# Fitting a nanobody to a MoaD/ThiS family protein

The target is a MoaD/ThiS family protein from Candidatus Verstraetearchaeota, and the binder is a nanobody.

Target sequence: MGKVTVKFYQDIRDAAGVPSVEIEIEGPTPLTFFLENLAGRFERLKPLLGSLQTERAAAIVLVNGRAPIPISSAVLVGGEEISILPMVEGG

Starting nanobody: QVQLVESGGGLVQAGGSLRLSCAASGFTGPVRIAYWYRQAPGKEREWVAAINKSGSLIEYADSVKGRFTISRDNAKNTVYLQMNSLKPEDTAVYYCYVGDRGSYWGQGTQVTVSA

Predicted complex (target, then binder):
């Protein structure tokens, strides 16, 4: 059991309604399923969080400051800091 | 009363197959997200597989990818783990876990893979 801190940035923070949240996990949890649960808690983020495994991802997800490649490679064990930042448009 | 009951464990030779079931009762609908975990003697519990309600999101631990298949039957509110090409390293108690609006663990089912 452990705590995971999620920080929301810029427009994503506005949609979440809070700058951060702490979420308890009961055991090792794949990041993709952690984000699935997060989407259930933050309804306004659901389309954005659903995009993360697509070529049209609207956000960057960092785990302790590093982007997992692919996002499905990360398993959270507790104590991680997740940052969700808007994707910079390239034109 | 919410209850998760695993079944299908047993003793099998390396290379063999087993199918585990996790029957969920007492929930008001199909479980939203289900996980399989396992714990070998002297080791920490590790995640094995996960599936969402529709089956559109499925993930496996690297150690079982390609050998194990998670599935579900929402009419029976039951989650399955098909385990093929079993290795002695797969020997563990396998647990079903549901974390939707609470934390629910099954009792576990023993899987033993002999060389």
């Amino acid at each position: 059991m452990g705590k995971v801190t999620v920080k929301f940035y810029q427009d994503i923070r506005d949609a979440a309604g809070v700058p951060s949240v702490e979420i308890e996990i009961e055991g090792p949890t794949p990041l993709t399923f952690f984000l699935e649960n997060l989407a259930g808690r933050f309804e306004r983020l659901k389309p954005l969080l659903g995009s993360l495994q697509t070529e049209r991802a609207a956000a960057i997800v960092l785990v302790n400051g590093r982007a997992p490649i692919p996002i499905s490679s990360a398993v959270l064990v507790g104590g991680e800091e997740i940052s969700i930042l808007p994707m910079v448009e390239g034109g | 009363q919410v209850q998760l009951v695993e079944s299908g464990g047993g003793l099998v030779q390396a290379g063999g197959s087993l199918r585990l079931s996790c029957a969920a009762s007492g929930f008001t609908g199909p479980v939203r997200i289900a996980y399989w975990y396992r714990q070998a003697p002297g080791k920490e519990r590790e995640w094995v597989a996960a599936i969402n309600k529709s089956g559109s999101l499925i993930e496996y631990a690297d150690s079982v990818k390609g050998r194990f298949t998670i599935s579900r039957d929402n009419a029976k509110n039951t989650v399955y783990l098909q385990m093929n090409s079993l290795k002695p390293e797969d020997t563990a108690v396998y647990y079903c876990y549901v974390g939707d609006r609470g934390s629910y663990w099954g009792q576990g089912t023993q899987v033993t893979v002999s060389a």

Residues are numbered sequentially along each chain, not by an antibody scheme. Every structure and outcome here is computed rather than measured.

The starting design sits against a target helix and nearby loops. From CDR1 and CDR2, the binder's Ile33, Tyr35, Ala50, Leu57 and Glu59 surround the target's helical Phe33. Binder Tyr35, Asn52 and Glu59 hydrogen-bond to target Asn37, Glu36 and Thr32, respectively. The framework's Tyr37 and Trp47 cover the target loop around Pro28, while binder Tyr97, Ser103 and Trp105 meet target Glu26.

Each mutant is made from, and compared with, the best design so far, called the template. All replacements are in the binder.

1. Arg32→Gln, in CDR1. Of the two, template and mutant, neither is predicted to bind better. Arginine only grazes the target's Gly40 and glutamine makes no steady contact, so there seems little to lose. The template stays.

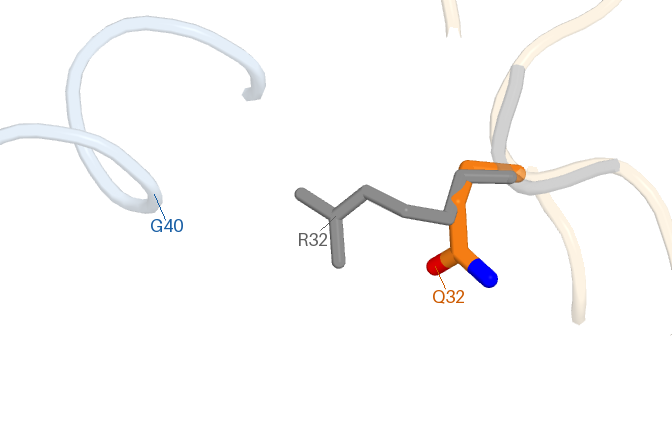
Arg32→Gln near target Gly40, with the old side chain gray, the new one orange and target residues blue. Here and below, any dashes link polar atoms that lie close in one sampled model; the discussion ignores those that don't recur across predictions.

2. Ser103→Gly, in CDR3. Our model estimates that this greatly diminishes binding. Serine rests against the target's Glu26, and the mutant has no reliable pose. Losing that contact or loosening the backbone may be costly in this setting. Serine stays.

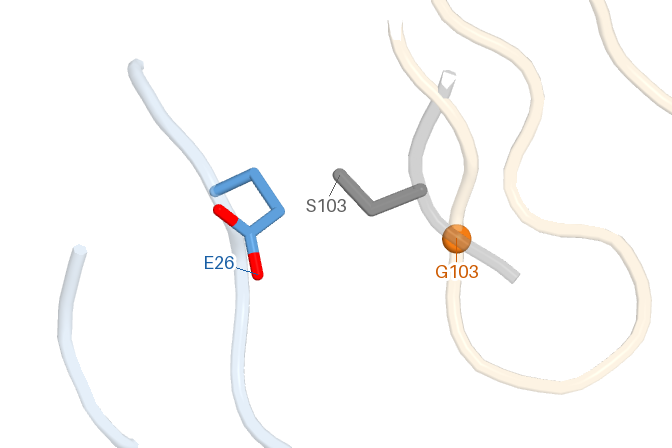
Ser103→Gly beside target Glu26.

3. Ala50→Phe, in CDR2. Set against the template, this mutant is a far weaker predicted binder. Alanine's methyl group lies against the target's Phe33, probably leaving no room for another ring. The mutant cannot be placed with confidence and is dropped.

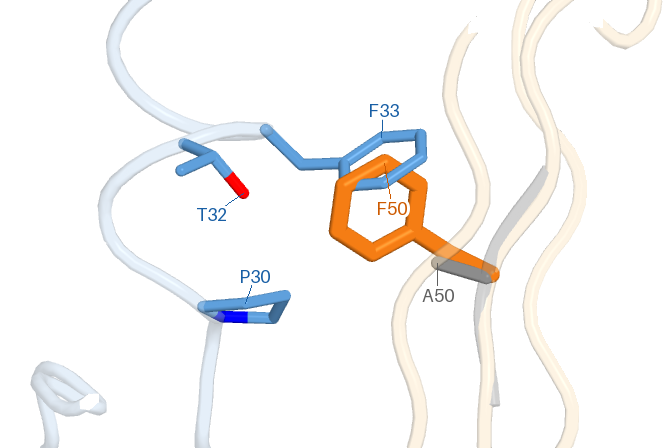
Ala50→Phe, overlaid on the template's pose, with target Pro30, Thr32 and Phe33.

4. Ile51→Phe, in CDR2. The computed verdict is strongly detrimental. Isoleucine only brushes the target's Phe33, so contacts hardly explain why no dependable pose emerges. This position usually faces a nanobody's core, where a ring could disturb the loop. Isoleucine stays.

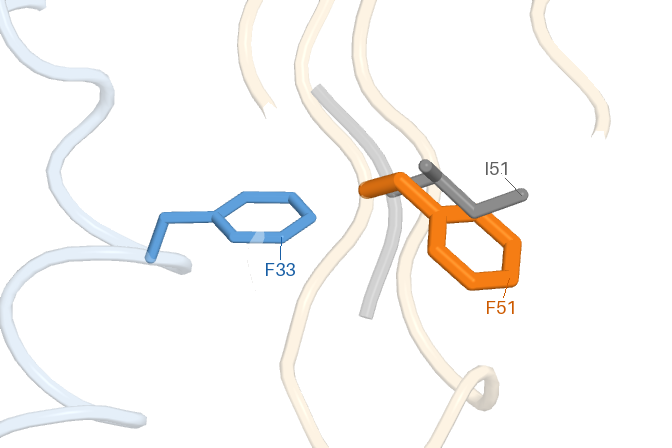
Ile51→Phe, overlaid on the template's pose, near target Phe33.

5. Gly99→Glu, in CDR3. The binder bearing it outperforms the template in prediction. Glycine has no steady contact, whereas glutamate just reaches the target's Asn37, whose amide suits a carboxylate partner. Binder Glu59 also gains packing on target Pro30, so the benefit may be partly indirect. This becomes the template.

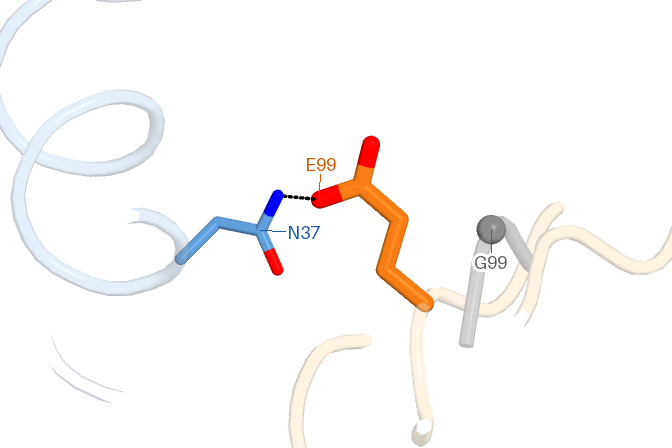
Gly99→Glu beside target Asn37.

6. Asn52→Ser and Leu57→Phe in CDR2, with Ser103→Thr in CDR3. Of the two designs, the template is by far the better predicted binder. In it, Asn52 hydrogen-bonds to target Glu36, Leu57 lies on target Thr32 and Phe33, and Ser103 now only skims target Glu26. The mutant finds no convincing pose, and the blame cannot be divided. None is kept.

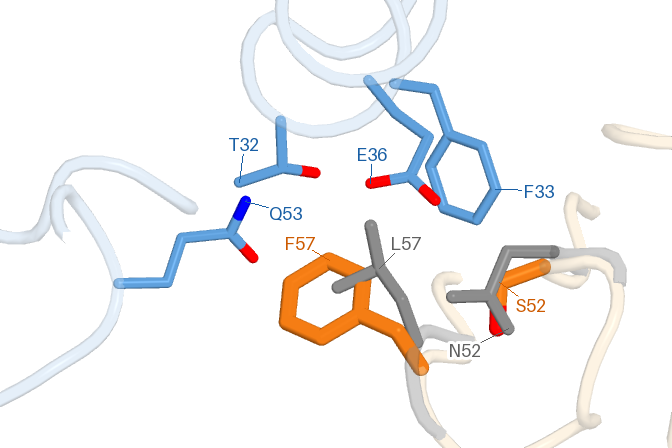
Leu57→Phe and Asn52→Ser, overlaid on the template's pose, with target Thr32, Phe33, Glu36 and Gln53.

7. Lys53→Arg, in CDR2. Our model estimates essentially no change in binding. Neither positively charged side chain steadily touches the target, and although binder Glu59 loses its packing on target Pro30, no clear cost appears. Lysine stays.

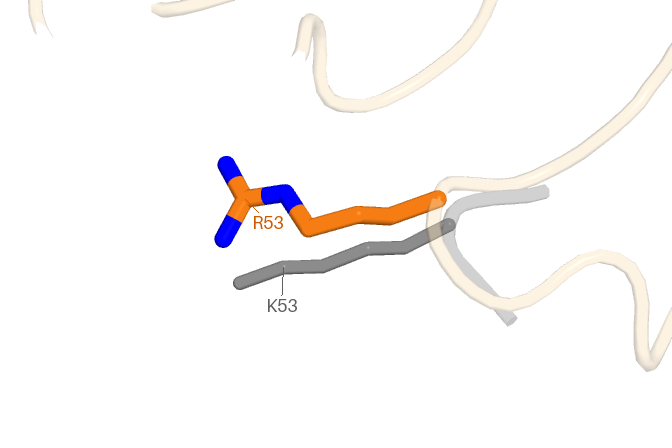
Lys53→Arg, with no target residue close enough to draw.

8. Ile33→Leu, in CDR1. Compared with the template, the mutant is a stronger predicted binder. Both side chains lie against the target's Phe33, Glu36 and Asn37, but binder Asn52 now also presses on target Phe33. Leucine branches farther from the backbone, which may fit the helix surface better. It is carried forward.

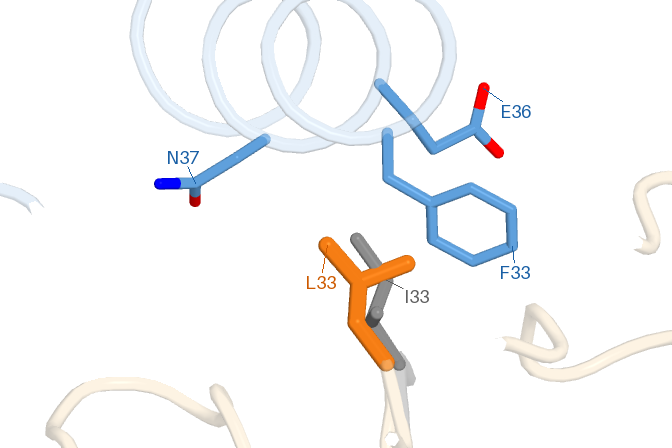
Ile33→Leu against target Phe33, Glu36 and Asn37.

9. Tyr35→Thr, at the end of CDR1. The modelled verdict is highly detrimental. Tyrosine lies against the target's Phe33, and short threonine probably cannot replace that aromatic surface. With no trustworthy pose, the mutant is set aside.

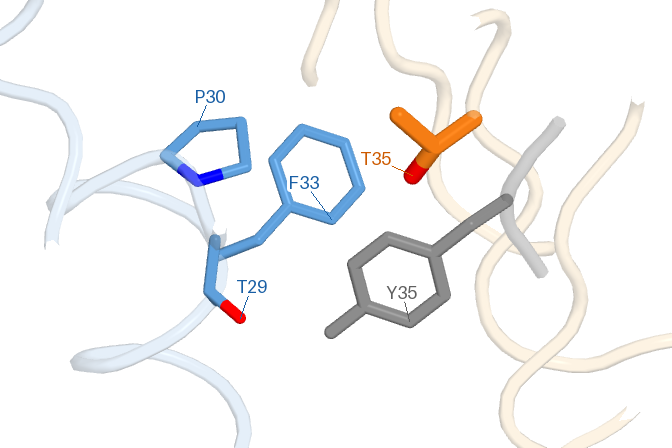
Tyr35→Thr near target Thr29, Pro30 and Phe33.

10. Tyr35→Trp. The binder bearing it is predicted to underperform the template by a wide margin. Tryptophan still meets the target's Phe33, but binder Asn52 loses its packing there. Aromatic character alone seems insufficient, and the larger ring may displace its neighbors. Tyrosine stays.

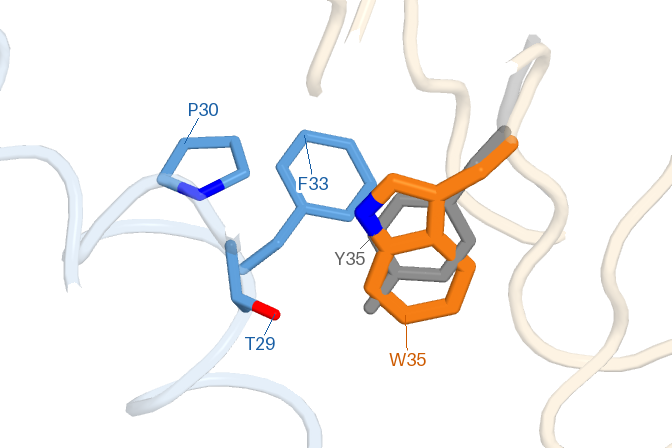
Tyr35→Trp near target Thr29, Pro30 and Phe33.

11. Asn52→Val, in CDR2. Between mutant and template, the prediction favors neither. Valine gives up the hydrogen bond to the target's Glu36 but packs against both that residue and Phe33. Nonpolar contact apparently compensates. The template keeps asparagine.

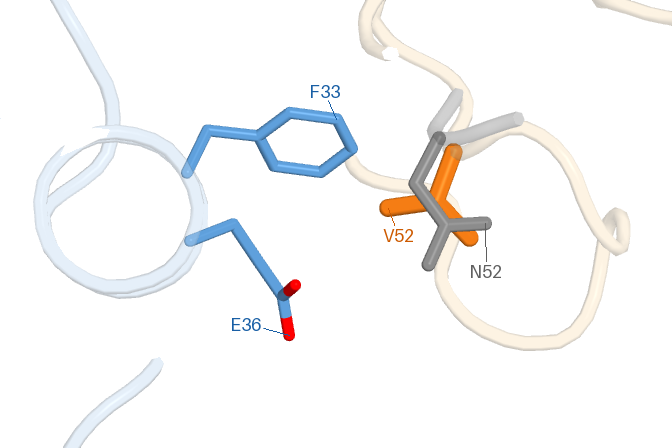
Asn52→Val against target Phe33 and Glu36.

12. Tyr97→Met, Arg101→Tyr and Ser103→Gly, all in CDR3. Our model estimates that together they boost binding. Methionine takes over tyrosine's packing on target Glu26, which glycine, like serine, only grazes. Tyr101 brushes target Gly40, where arginine had no steady contact, and binder Arg32 gains a hydrogen bond to target Asn37. No single replacement can take the credit, and glycine's poor showing in mutant 2 suggests its effect depends on context. All three enter the template.

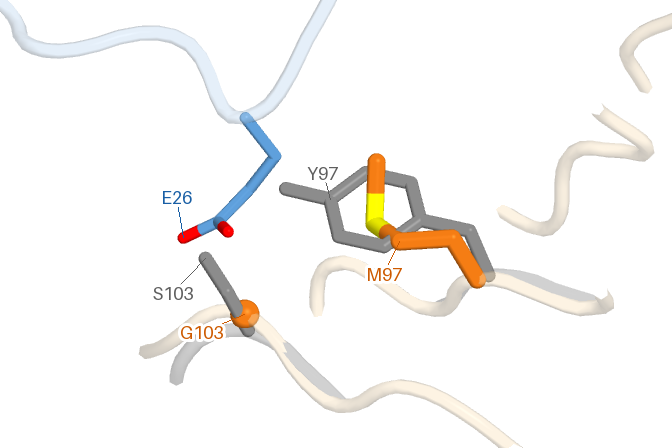
Tyr97→Met and Ser103→Gly around target Glu26.

13. Tyr101→Phe, in CDR3. Set against the template, this is an equivalent predicted binder. Either ring lightly touches the target's Gly40, suggesting that the hydroxyl adds little. Tyrosine stays.

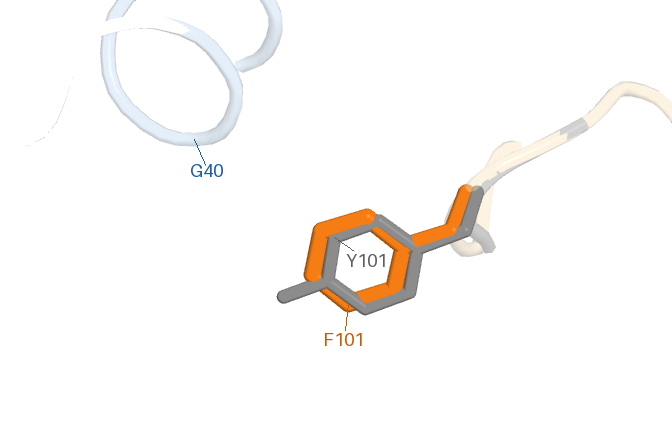
Tyr101→Phe near target Gly40.

14. Tyr35→Val. The computed verdict is sharply detrimental. Valine loses the contact with target Phe33. Binder Tyr101 settles onto target Gly40, but binder Leu57 and Glu59 come off target Glu36 and Pro30, respectively. With smaller and larger replacements both faring badly, tyrosine's particular shape seems to matter, and it stays.

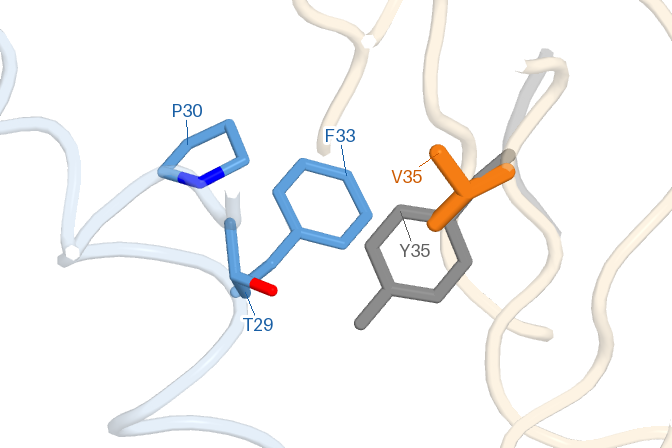
Tyr35→Val near target Thr29, Pro30 and Phe33.

15. Tyr35→Trp, with Glu99→Tyr and Gly103→Gln in CDR3. The binder bearing these falls far short of the template in prediction and has no reliable pose. In the template, Tyr35 meets target Phe33, Gly103 skims target Glu26, and Glu99 now both packs against and hydrogen-bonds to target Asn37. Tryptophan was costly alone and could explain the result, leaving the other two unresolved. All are dropped.

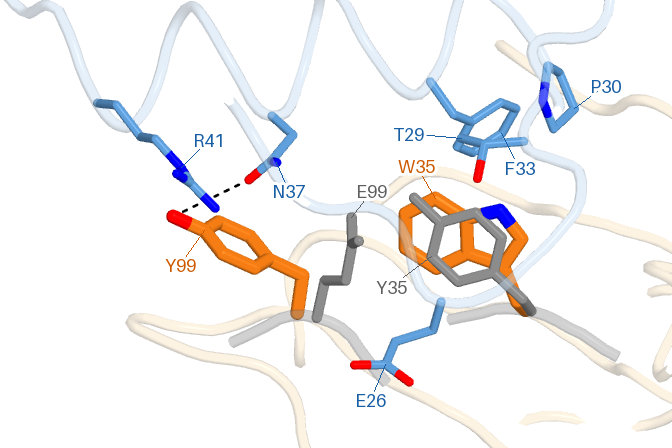
Glu99→Tyr and Tyr35→Trp, with target Glu26, Thr29, Pro30, Phe33, Asn37 and Arg41.

16. Arg32→Asn, in CDR1. Neither design comes out as the better predicted binder. The shorter side chain loses arginine's hydrogen bond to target Asn37, and binder Glu99 loses its own as well. Those bonds therefore look dispensable. The template is unchanged.

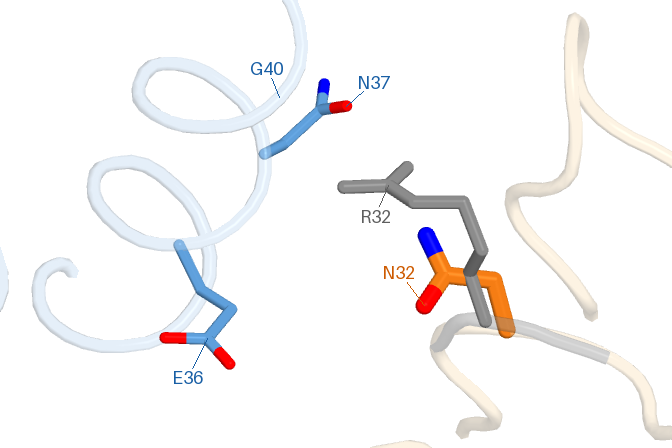
Arg32→Asn near target Glu36, Asn37 and Gly40.

17. Arg32→Gln and Leu33→Phe in CDR1, with Ile51→His in CDR2. Our model estimates a large loss of binding. Glutamine drops the bond to target Asn37, phenylalanine keeps leucine's partners, and histidine, like isoleucine, just brushes target Phe33. Binder Glu59 slips off target Pro30. Since position 32 has tolerated replacement, the new rings are likelier causes, though neither is tested alone. The template stays.

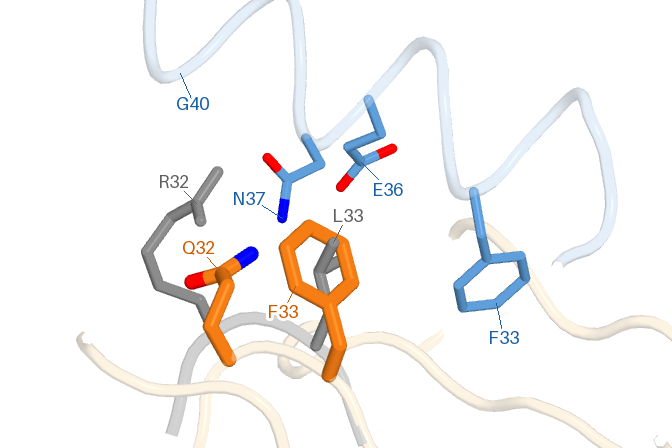
Leu33→Phe and Arg32→Gln, with target Phe33, Glu36, Asn37 and Gly40.

18. Glu59→Tyr, in CDR2. Beside the template, the mutant is a much weaker predicted binder, with no confident placement. Glutamate lies along the target's Pro30, Thr32 and Phe33 and hydrogen-bonds to Thr32. A bulky ring probably cannot reproduce that mix of slender packing and polar contact. Glutamate stays.

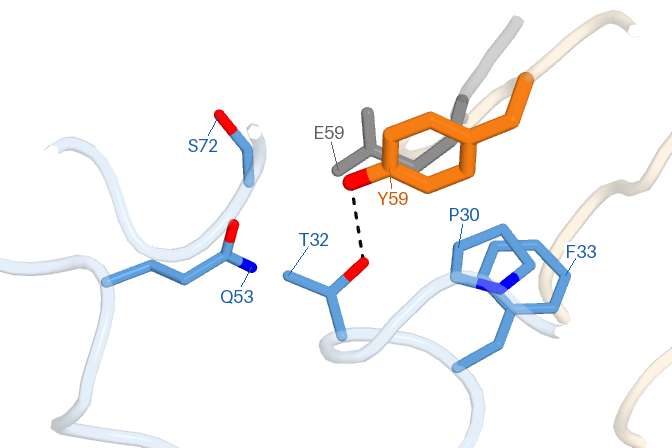
Glu59→Tyr, with target Pro30, Thr32, Phe33, Gln53 and Ser72.

The best design overall is mutant 12, carrying Ile33→Leu, Tyr97→Met, Gly99→Glu, Arg101→Tyr and Ser103→Gly. It is predicted to bind far better than the starting design, through a confidently modelled interface.

Final nanobody: QVQLVESGGGLVQAGGSLRLSCAASGFTGPVRLAYWYRQAPGKEREWVAAINKSGSLIEYADSVKGRFTISRDNAKNTVYLQMNSLKPEDTAVYYCMVEDYGGYWGQGTQVTVSA

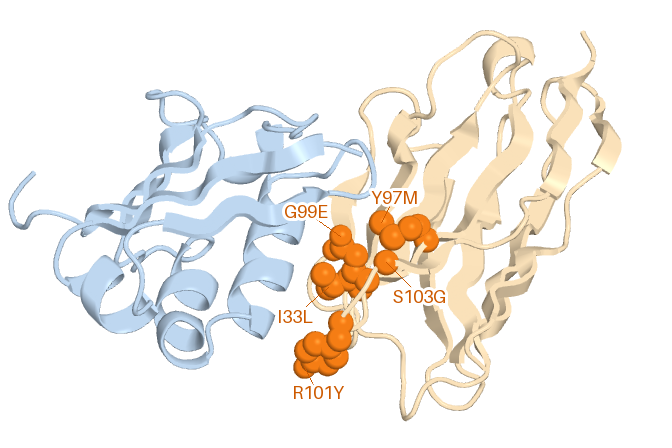
The final complex, with the target pale blue, the binder pale orange and side chains that differ from the start as orange spheres.

## What this target wants

The predictions favor a close fit around the target's Phe33. On the binder, that means leucine at 33, tyrosine at 35, a small side chain at 50, and glutamate at 59 to reach target Thr32. Leu57 completes this patch, and position 52 accepts asparagine or valine.

Along the target's loops, binder Tyr37 and Trp47 cover Pro28, while Met97 and Trp105 meet Glu26, though the framework aromatics were never varied. In CDR3, the predictions favor glutamate at 99 facing target Asn37, and favor Met97, Tyr101 and Gly103 as a set, with phenylalanine equally acceptable at 101. Binder positions 32 and 53 tolerate the polar replacements tried.

The changes to avoid are shrinking or enlarging Tyr35, putting rings at 50, 51 or 59, and introducing Gly103 alone into the starting design.